Biochemist: An arginine stands among the hydrophobic strand residues of this site on rat growth/differentiation factor 15. What suits an antibody Fv facing it?

The target is: SAHLHPRDSCPLGPGRCCHLETVQATLEDLGWSDWVLSPRQLQLSMCVGECPHLYRSANTHALIKARLHGLQPDRVPAPCCVPSSYTPVVLMHRTDSGVSLQTYDDLVAQGCHCA

The starting Fv is: VH: QVQLVQSGAEVKKPGASVKVSCKASGYTFSKYAINWMRQAPGQGLEWMGWIVSFHGQTTYADKFQGRVTFTLDTSISTAYMELSRLRSDDTAVYYCARVEAGSDKFNFDYWGQGTLVTVSS VL: DVVMTQSPLSLPVTLGQPASISCRSSQSLLRKDLRNLLHWYLQKPGQSPQLLIYLASNRASGVPDRFSGSGSGTDFTLKISRVEAEDVGVYYCMQFAEVPLTFGQGTKLEIK

This is the structural model for those sequences.
Amino acid sequence: SAHLHPRDSCPLGPGRCCHLETVQATLEDLGWSDWVLSPRQLQLSMCVGECPHLYRSANTHALIKARLHGLQPDRVPAPCCVPSSYTPVVLMHRTDSGVSLQTYDDLVAQGCHCA
Amino acid sequence: QVQLVQSGAEVKKPGASVKVSCKASGYTFSKYAINWMRQAPGQGLEWMGWIVSFHGQTTYADKFQGRVTFTLDTSISTAYMELSRLRSDDTAVYYCARVEAGSDKFNFDYWGQGTLVTVSS
Amino acid sequence: DVVMTQSPLSLPVTLGQPASISCRSSQSLLRKDLRNLLHWYLQKPGQSPQLLIYLASNRASGVPDRFSGSGSGTDFTLKISRVEAEDVGVYYCMQFAEVPLTFGQGTKLEIK
Repeated sequence: SAHLHPRDSCPLGPGRCCHLETVQATLEDLGWSDWVLSPRQLQLSMCVGECPHLYRSANTHALIKARLHGLQPDRVPAPCCVPSSYTPVVLMHRTDSGVSLQTYDDLVAQGCHCA
Repeated sequence: QVQLVQSGAEVKKPGASVKVSCKASGYTFSKYAINWMRQAPGQGLEWMGWIVSFHGQTTYADKFQGRVTFTLDTSISTAYMELSRLRSDDTAVYYCARVEAGSDKFNFDYWGQGTLVTVSS
Repeated sequence: DVVMTQSPLSLPVTLGQPASISCRSSQSLLRKDLRNLLHWYLQKPGQSPQLLIYLASNRASGVPDRFSGSGSGTDFTLKISRVEAEDVGVYYCMQFAEVPLTFGQGTKLEIK
């Protein structure tokens, strides 16, 4: 049909669909106070929100999953809001043999999609 | 040949800001963090914090939080330290030094030559 | 903050004689693998600091074997078996077990 809607528009209203949201967490919140020295607080971007049909599908498999969920909701779950990319973060942390500056590539989300 | 070359001496009045540069050469800039230390006349060394050359992520010692800013220009392999709202007890020689990311020894193996900042009315 | 206390603060020494510098930390610097998170730096007159001893007891590249480091936990010692004129300067211990990184006050070694 000619009634396919843009996939970048949220049918549930603003802020309800899969998007990037930033939260602040302390080392204590994460249980990392014993091994991480810096930073003392983290700005953690996370993927949150719902994945309605056709919204920001990551790939063809996600499109199929969304379709099959509509047909067989008891057998196939809806797509989930997950990171599509990450921003590297450096932690200064204790190791068994010292203290190191290490890059973590999958800690902070940079973009989101529905998979 | 690894080298860290800092900008020249500065004379400032209280309340002003100063920006010291640290130009790196002879190594892969992005594999290291630049640490900043200072040394007041006749006094010992004091750690101010670091900046990761790859990412620009910073850590500041609490004493300087809110007054110091570390920045980079990666196109010229240069780190900068800016200290604001200067007071007379900020008079010191400021040093940059590198530490290899991923190494657990945390060695300051190369230091800049130092930059004297004098704050006087 | 971890406080690093050096003694003596001034160390006049006769050429060819031994020298000993003490560094005490306000908390243990010892890790599970028995390494101590402490370095020694030397700042010769008019120069930037240079790494002398790393992880309490290992000589940095190019450092003569008359320099040795020892100690564990909270008490550390730097020794020079025979002081030479080029050893003049200020010696600093530094801990990196906690943020902020902290240095001792320095020990100024001079020739008598």

Structural biologist: Every structure here is computed, and every effect comes from scoring a predicted interface rather than from measurement. Numbering runs sequentially along each chain, with binder residues marked VH or VL. Your arginine is target Arg94.

Biochemist: My budget only covers improvements. Does a candidate with VH Lys31→Glu, VH Asp104→Ser and VL Phe96→Leu qualify?

Structural biologist: VH Lys31 has no steady contact, VH Asp104 hydrogen-bonds to target Ser97, and VL Phe96 rests on target Val99. It qualifies: predicted binding rises, making this our reference. VH Ser104 bonds to target Thr95, and VL Leu96 keeps the valine contact with less bulk. This comparison alone cannot apportion credit.

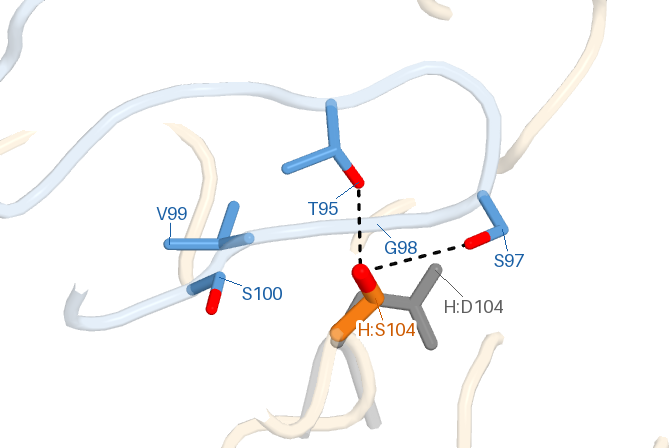
VH Asp104→Ser, old side chain gray and new orange, with target Thr95, Ser97 and Val99 in blue. These views use one predicted model apiece and draw its polar contacts as dashes; only those that persist from model to model count as bonds in the text.

Biochemist: Imagine changing only VL Leu37→Thr. How would affinity compare?

Structural biologist: The leucine lies against target Gly98 and Val99. Predicted affinity is comparable, so the reference stays. Threonine only grazes that valine, but VL Leu34 now reaches the glycine, perhaps compensating.

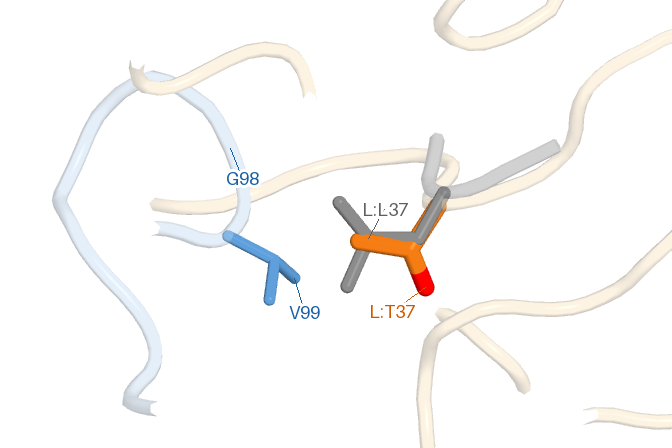
VL Leu37→Thr beside target Gly98 and Val99.

Biochemist: Explain what VL Asp33→Ser with VL Arg35→Lys does.

Structural biologist: The aspartate brushes target Thr95 and Asp96; the arginine leans on target Ser97. The pair impairs modelled binding and is dropped. Serine bonds to the backbone of target Asp96 and lysine keeps the arginine's contact, while VH His55 loses target Pro88. The local contacts don't explain the decline.

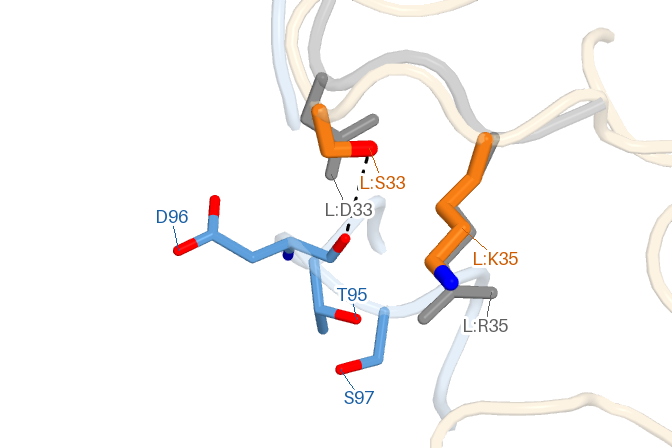
VL Asp33→Ser and Arg35→Lys near target Thr95, Asp96 and Ser97.

Biochemist: Before I order VH Ser104→Asp with VL Arg35→Val, do they hurt binding?

Structural biologist: The serine bonds to target Thr95, and both old residues touch target Ser97. No, they are predicted to help, and become part of the reference. Aspartate hydrogen-bonds to Ser97, valine sits against it, and VL Lys32 gains a salt bridge to target Asp96. Better polar pairing around this loop may account for it.

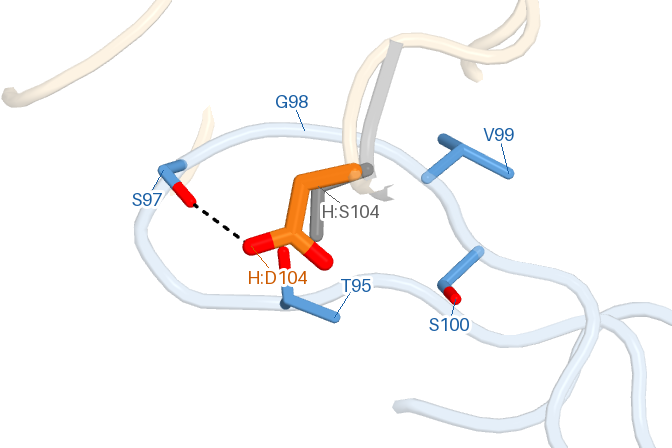
VH Ser104→Asp with target Thr95, Ser97 and Val99.

Biochemist: Do VH Glu31→Lys and VL Val35→Arg leave affinity intact?

Structural biologist: The glutamate has no steady partner; the valine touches target Ser97. Yes, computed affinity is intact, and the reference stands. Lysine also finds no partner, and arginine keeps the serine contact. This candidate differs from the start only by VL Phe96→Leu, which suggests that leucine carries much of the gain so far.

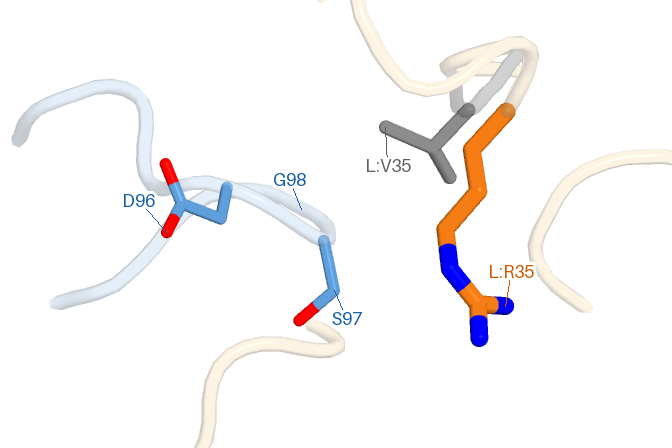
VL Val35→Arg alongside target Asp96, Ser97 and Gly98.

Biochemist: Would VH Asp104→Ser, VL Val35→Tyr and VL Val99→Phe earn a place in my budget?

Structural biologist: VH Asp104 and VL Val35 meet target Ser97, while VL Val99 nestles against target Leu37 and Met92. No, predicted binding falls sharply, and no reliable bound arrangement emerges. The serine was tolerated earlier, so I suspect crowding by one or both aromatic rings.

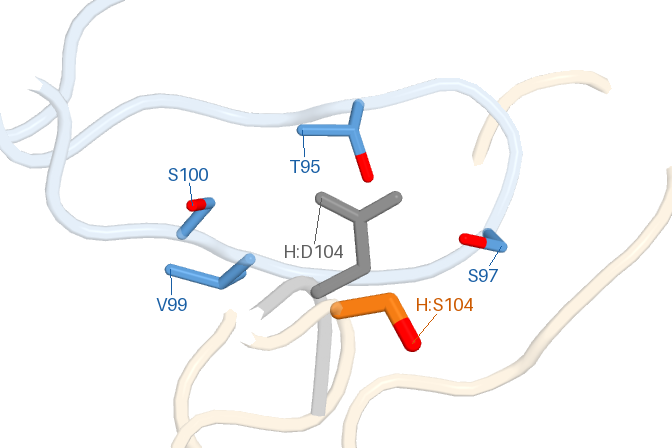
VH Asp104→Ser near target Thr95, Ser97 and Val99.

Biochemist: Picture the reference with just VL Arg31→Trp. How does it compare?

Structural biologist: That arginine bonds to the backbone of target Asp34 and lies against target Arg94, positive beside positive. Expected affinity is higher, so we carry tryptophan forward. It contacts target Asp34, Trp35 and Arg94 and bonds to the backbone of target Thr95. A broad, neutral ring probably relieves repulsion while adding packing, although the VL Lys32 salt bridge disappears.

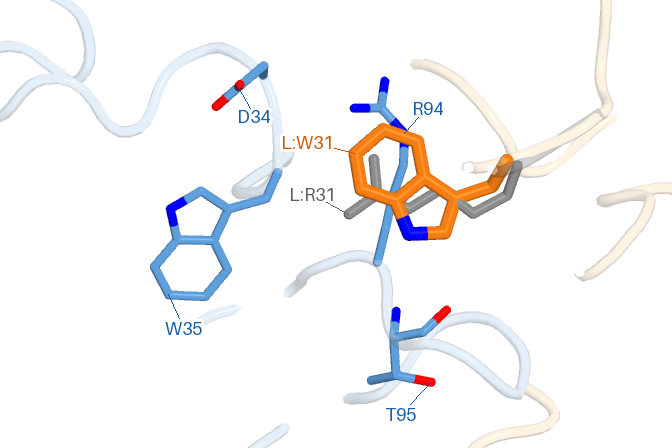
VL Arg31→Trp among target Asp34, Trp35, Arg94 and Thr95.

Biochemist: What does VL Leu96→Val do to binding?

Structural biologist: Leucine presses on target Val99. The replacement leaves predicted binding unchanged, and we keep leucine. The shorter side chain only skims target Leu37 and Val99, so light hydrophobic contact apparently suffices.

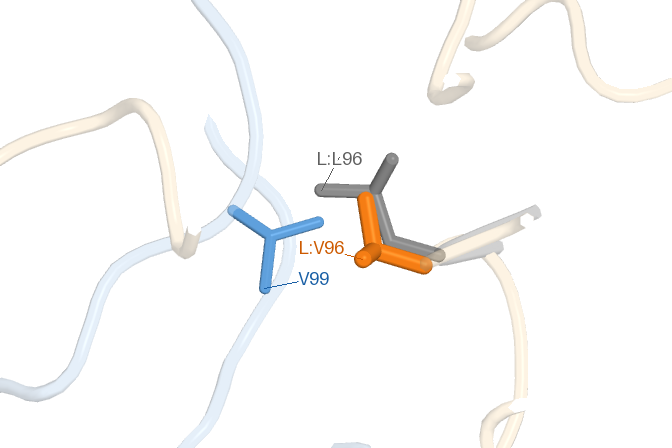
VL Leu96→Val facing target Val99.

Biochemist: Before VL Trp31→Arg and VL Leu96→Asn go on the order sheet, do they hurt?

Structural biologist: The tryptophan covers target Asp34, Trp35 and Arg94; the leucine meets target Val99. Yes, modelled binding suffers badly, with no trustworthy placement of the Fv. An earlier reference had that same arginine and differed only at VL 96, which implicates asparagine. Its polar amide probably suits the hydrophobic surroundings poorly.

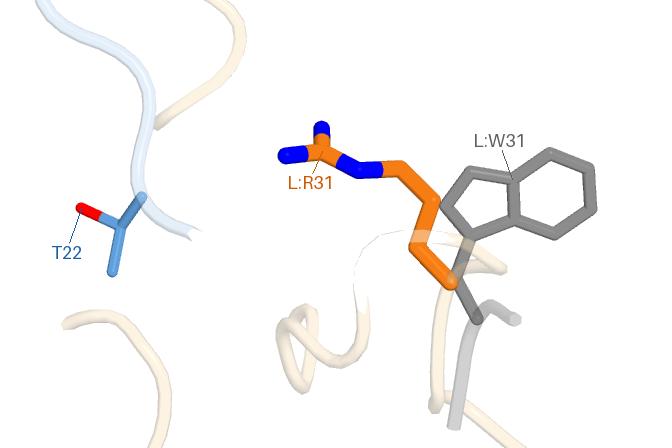
VL Trp31→Arg with target Thr22, the reference binder superimposed on this candidate's pose.

Biochemist: Is affinity preserved with VH Ser30→Thr, His55→Asn and Asp104→Ser?

Structural biologist: The serine has no steady contact, the histidine touches target Pro88, and the aspartate lies against target Thr95 and Ser97. Yes, predicted affinity holds; the reference stays. VH Thr30 remains unengaged, VH Asn55 bonds to the proline's backbone, and VH Ser104 bonds to both of the aspartate's partners. These polar alternatives seem to do equivalent work.

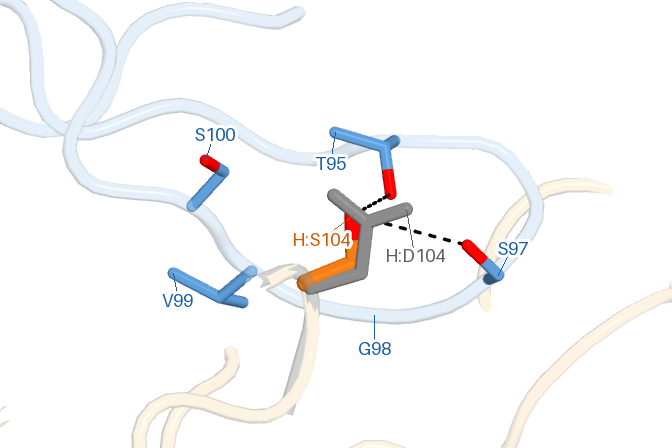
VH Asp104→Ser beside target Thr95, Ser97 and Val99.

Biochemist: Do VH Ala101→Leu and VL Leu96→Ile qualify for my budget?

Structural biologist: The alanine scarcely reaches target Leu101; the leucine sits on target Val99. They qualify narrowly: predicted binding rises slightly, and both enter the reference. VH Leu101 now packs against target Leu101, while VL Ile96 retains the valine contact. Fuller hydrophobic coverage is plausible, though neither replacement is tested alone.

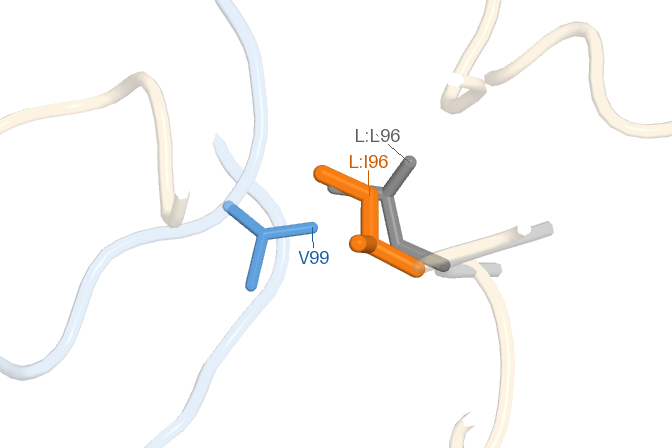
VL Leu96→Ile next to target Val99.

Biochemist: Suppose a candidate carries VH His55→Trp, VH Gln57→Trp and VL Leu34→Glu. Where does its affinity stand?

Structural biologist: Histidine and glutamine bond to the backbone of target Pro88 and Val90 respectively, and leucine touches target Asp96. Computed affinity is far below the reference. Both tryptophans contact target Val90, and VH Trp55 bonds to target Thr103, but both backbone bonds vanish, as does the salt bridge from VH Asp62 to target Arg40. Glutamate finds no steady partner. Added bulk may not repay the lost polar contacts, though the blame cannot be divided.

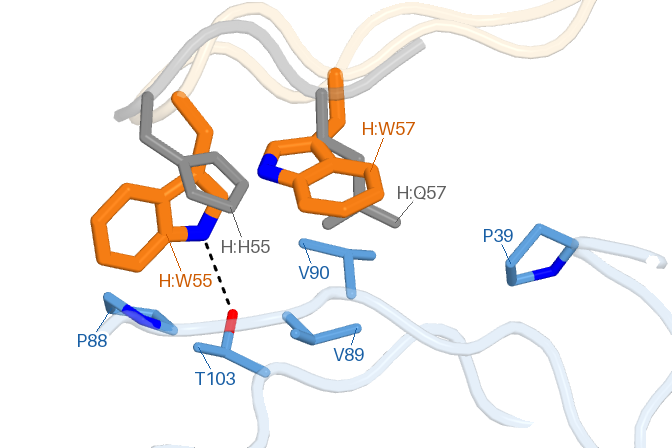
VH His55→Trp and Gln57→Trp around target Pro88, Val89, Val90 and Thr103.

Biochemist: Explain the effect of VH Ala33→Trp, VH Leu101→Thr and VL Val35→Leu.

Structural biologist: The alanine grazes target Leu101, the leucine packs against it, and the valine spans target Ser97 and Gly98. Together the replacements severely impair predicted binding, so none is kept. Tryptophan contacts target Val90 and Leu101, threonine disengages, and VL Leu35 retains only the serine. VH Gly102 and Ser103 lose their backbone hydrogen bonds to the target strand, perhaps because the large ring displaces their loop.

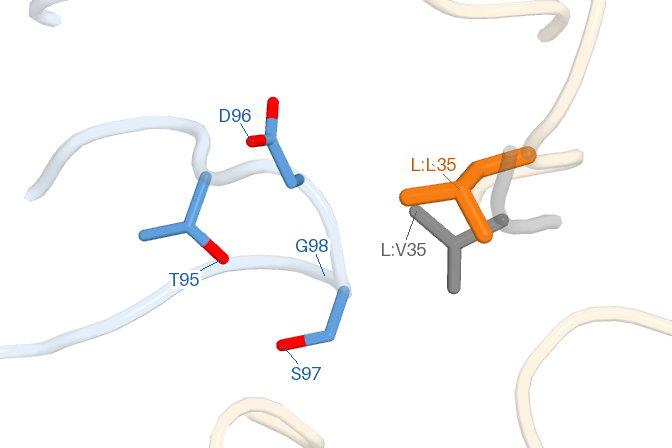
VL Val35→Leu by target Asp96, Ser97 and Gly98.

Biochemist: If I order VL Leu34→Phe, does binding suffer?

Structural biologist: Leucine rests against target Asp96. No, the prediction is essentially neutral, and the reference stays. Phenylalanine makes no steady contact, suggesting this position contributes little.

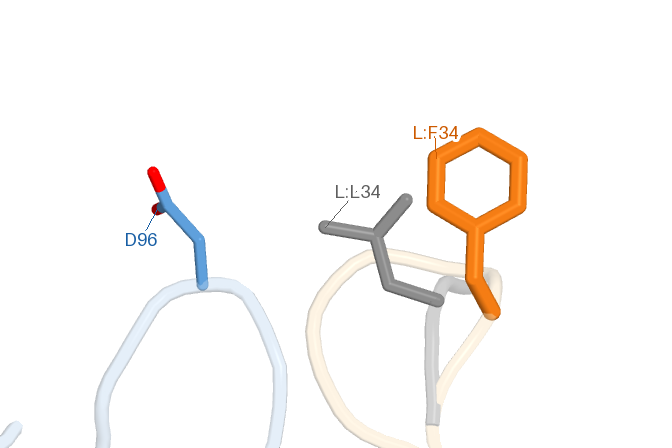
VL Leu34→Phe with target Asp96.

Biochemist: Which design comes out best overall?

Structural biologist: The one carrying VH Lys31→Glu and Ala101→Leu with VL Arg31→Trp, Arg35→Val and Phe96→Ile. Its predicted binding is far better than the start's, with moderate confidence in the interface.

Its sequence is: VH: QVQLVQSGAEVKKPGASVKVSCKASGYTFSEYAINWMRQAPGQGLEWMGWIVSFHGQTTYADKFQGRVTFTLDTSISTAYMELSRLRSDDTAVYYCARVELGSDKFNFDYWGQGTLVTVSS VL: DVVMTQSPLSLPVTLGQPASISCRSSQSLLWKDLVNLLHWYLQKPGQSPQLLIYLASNRASGVPDRFSGSGSGTDFTLKISRVEAEDVGVYYCMQIAEVPLTFGQGTKLEIK

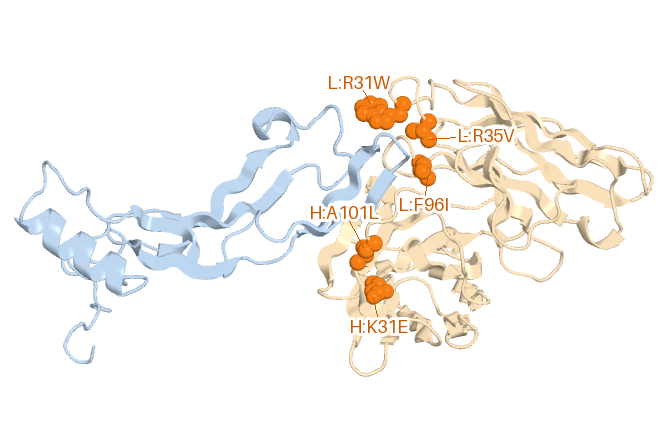
The whole final complex, target pale blue and binder pale orange, with side chains that differ from the start as orange spheres.

Biochemist: So what does this target want from a binder?

Structural biologist: The predictions favor a VH loop that pairs backbone to backbone with target Val99 and Leu101, through VH Gly102, Asp104 and Phe106. Hydrophobic side chains surround that pairing: VH Trp50 and Leu101 on target Leu101, VL Val99 on target Leu37 and Met92, and an aliphatic residue at VL 96 on target Val99. Beside target Arg94, they favor tryptophan over arginine at VL 31, with VL Glu98 supplying the opposite charge. Modest polar side chains at VH 55 and 57 bond to the target backbone, while VL 34 and 37 each tolerate the alternative tried.

They disfavor asparagine at VL 96. Less certainly, since those replacements come in groups, they also warn against large aromatics at VH 33, 55 and 57 or VL 35 and 99.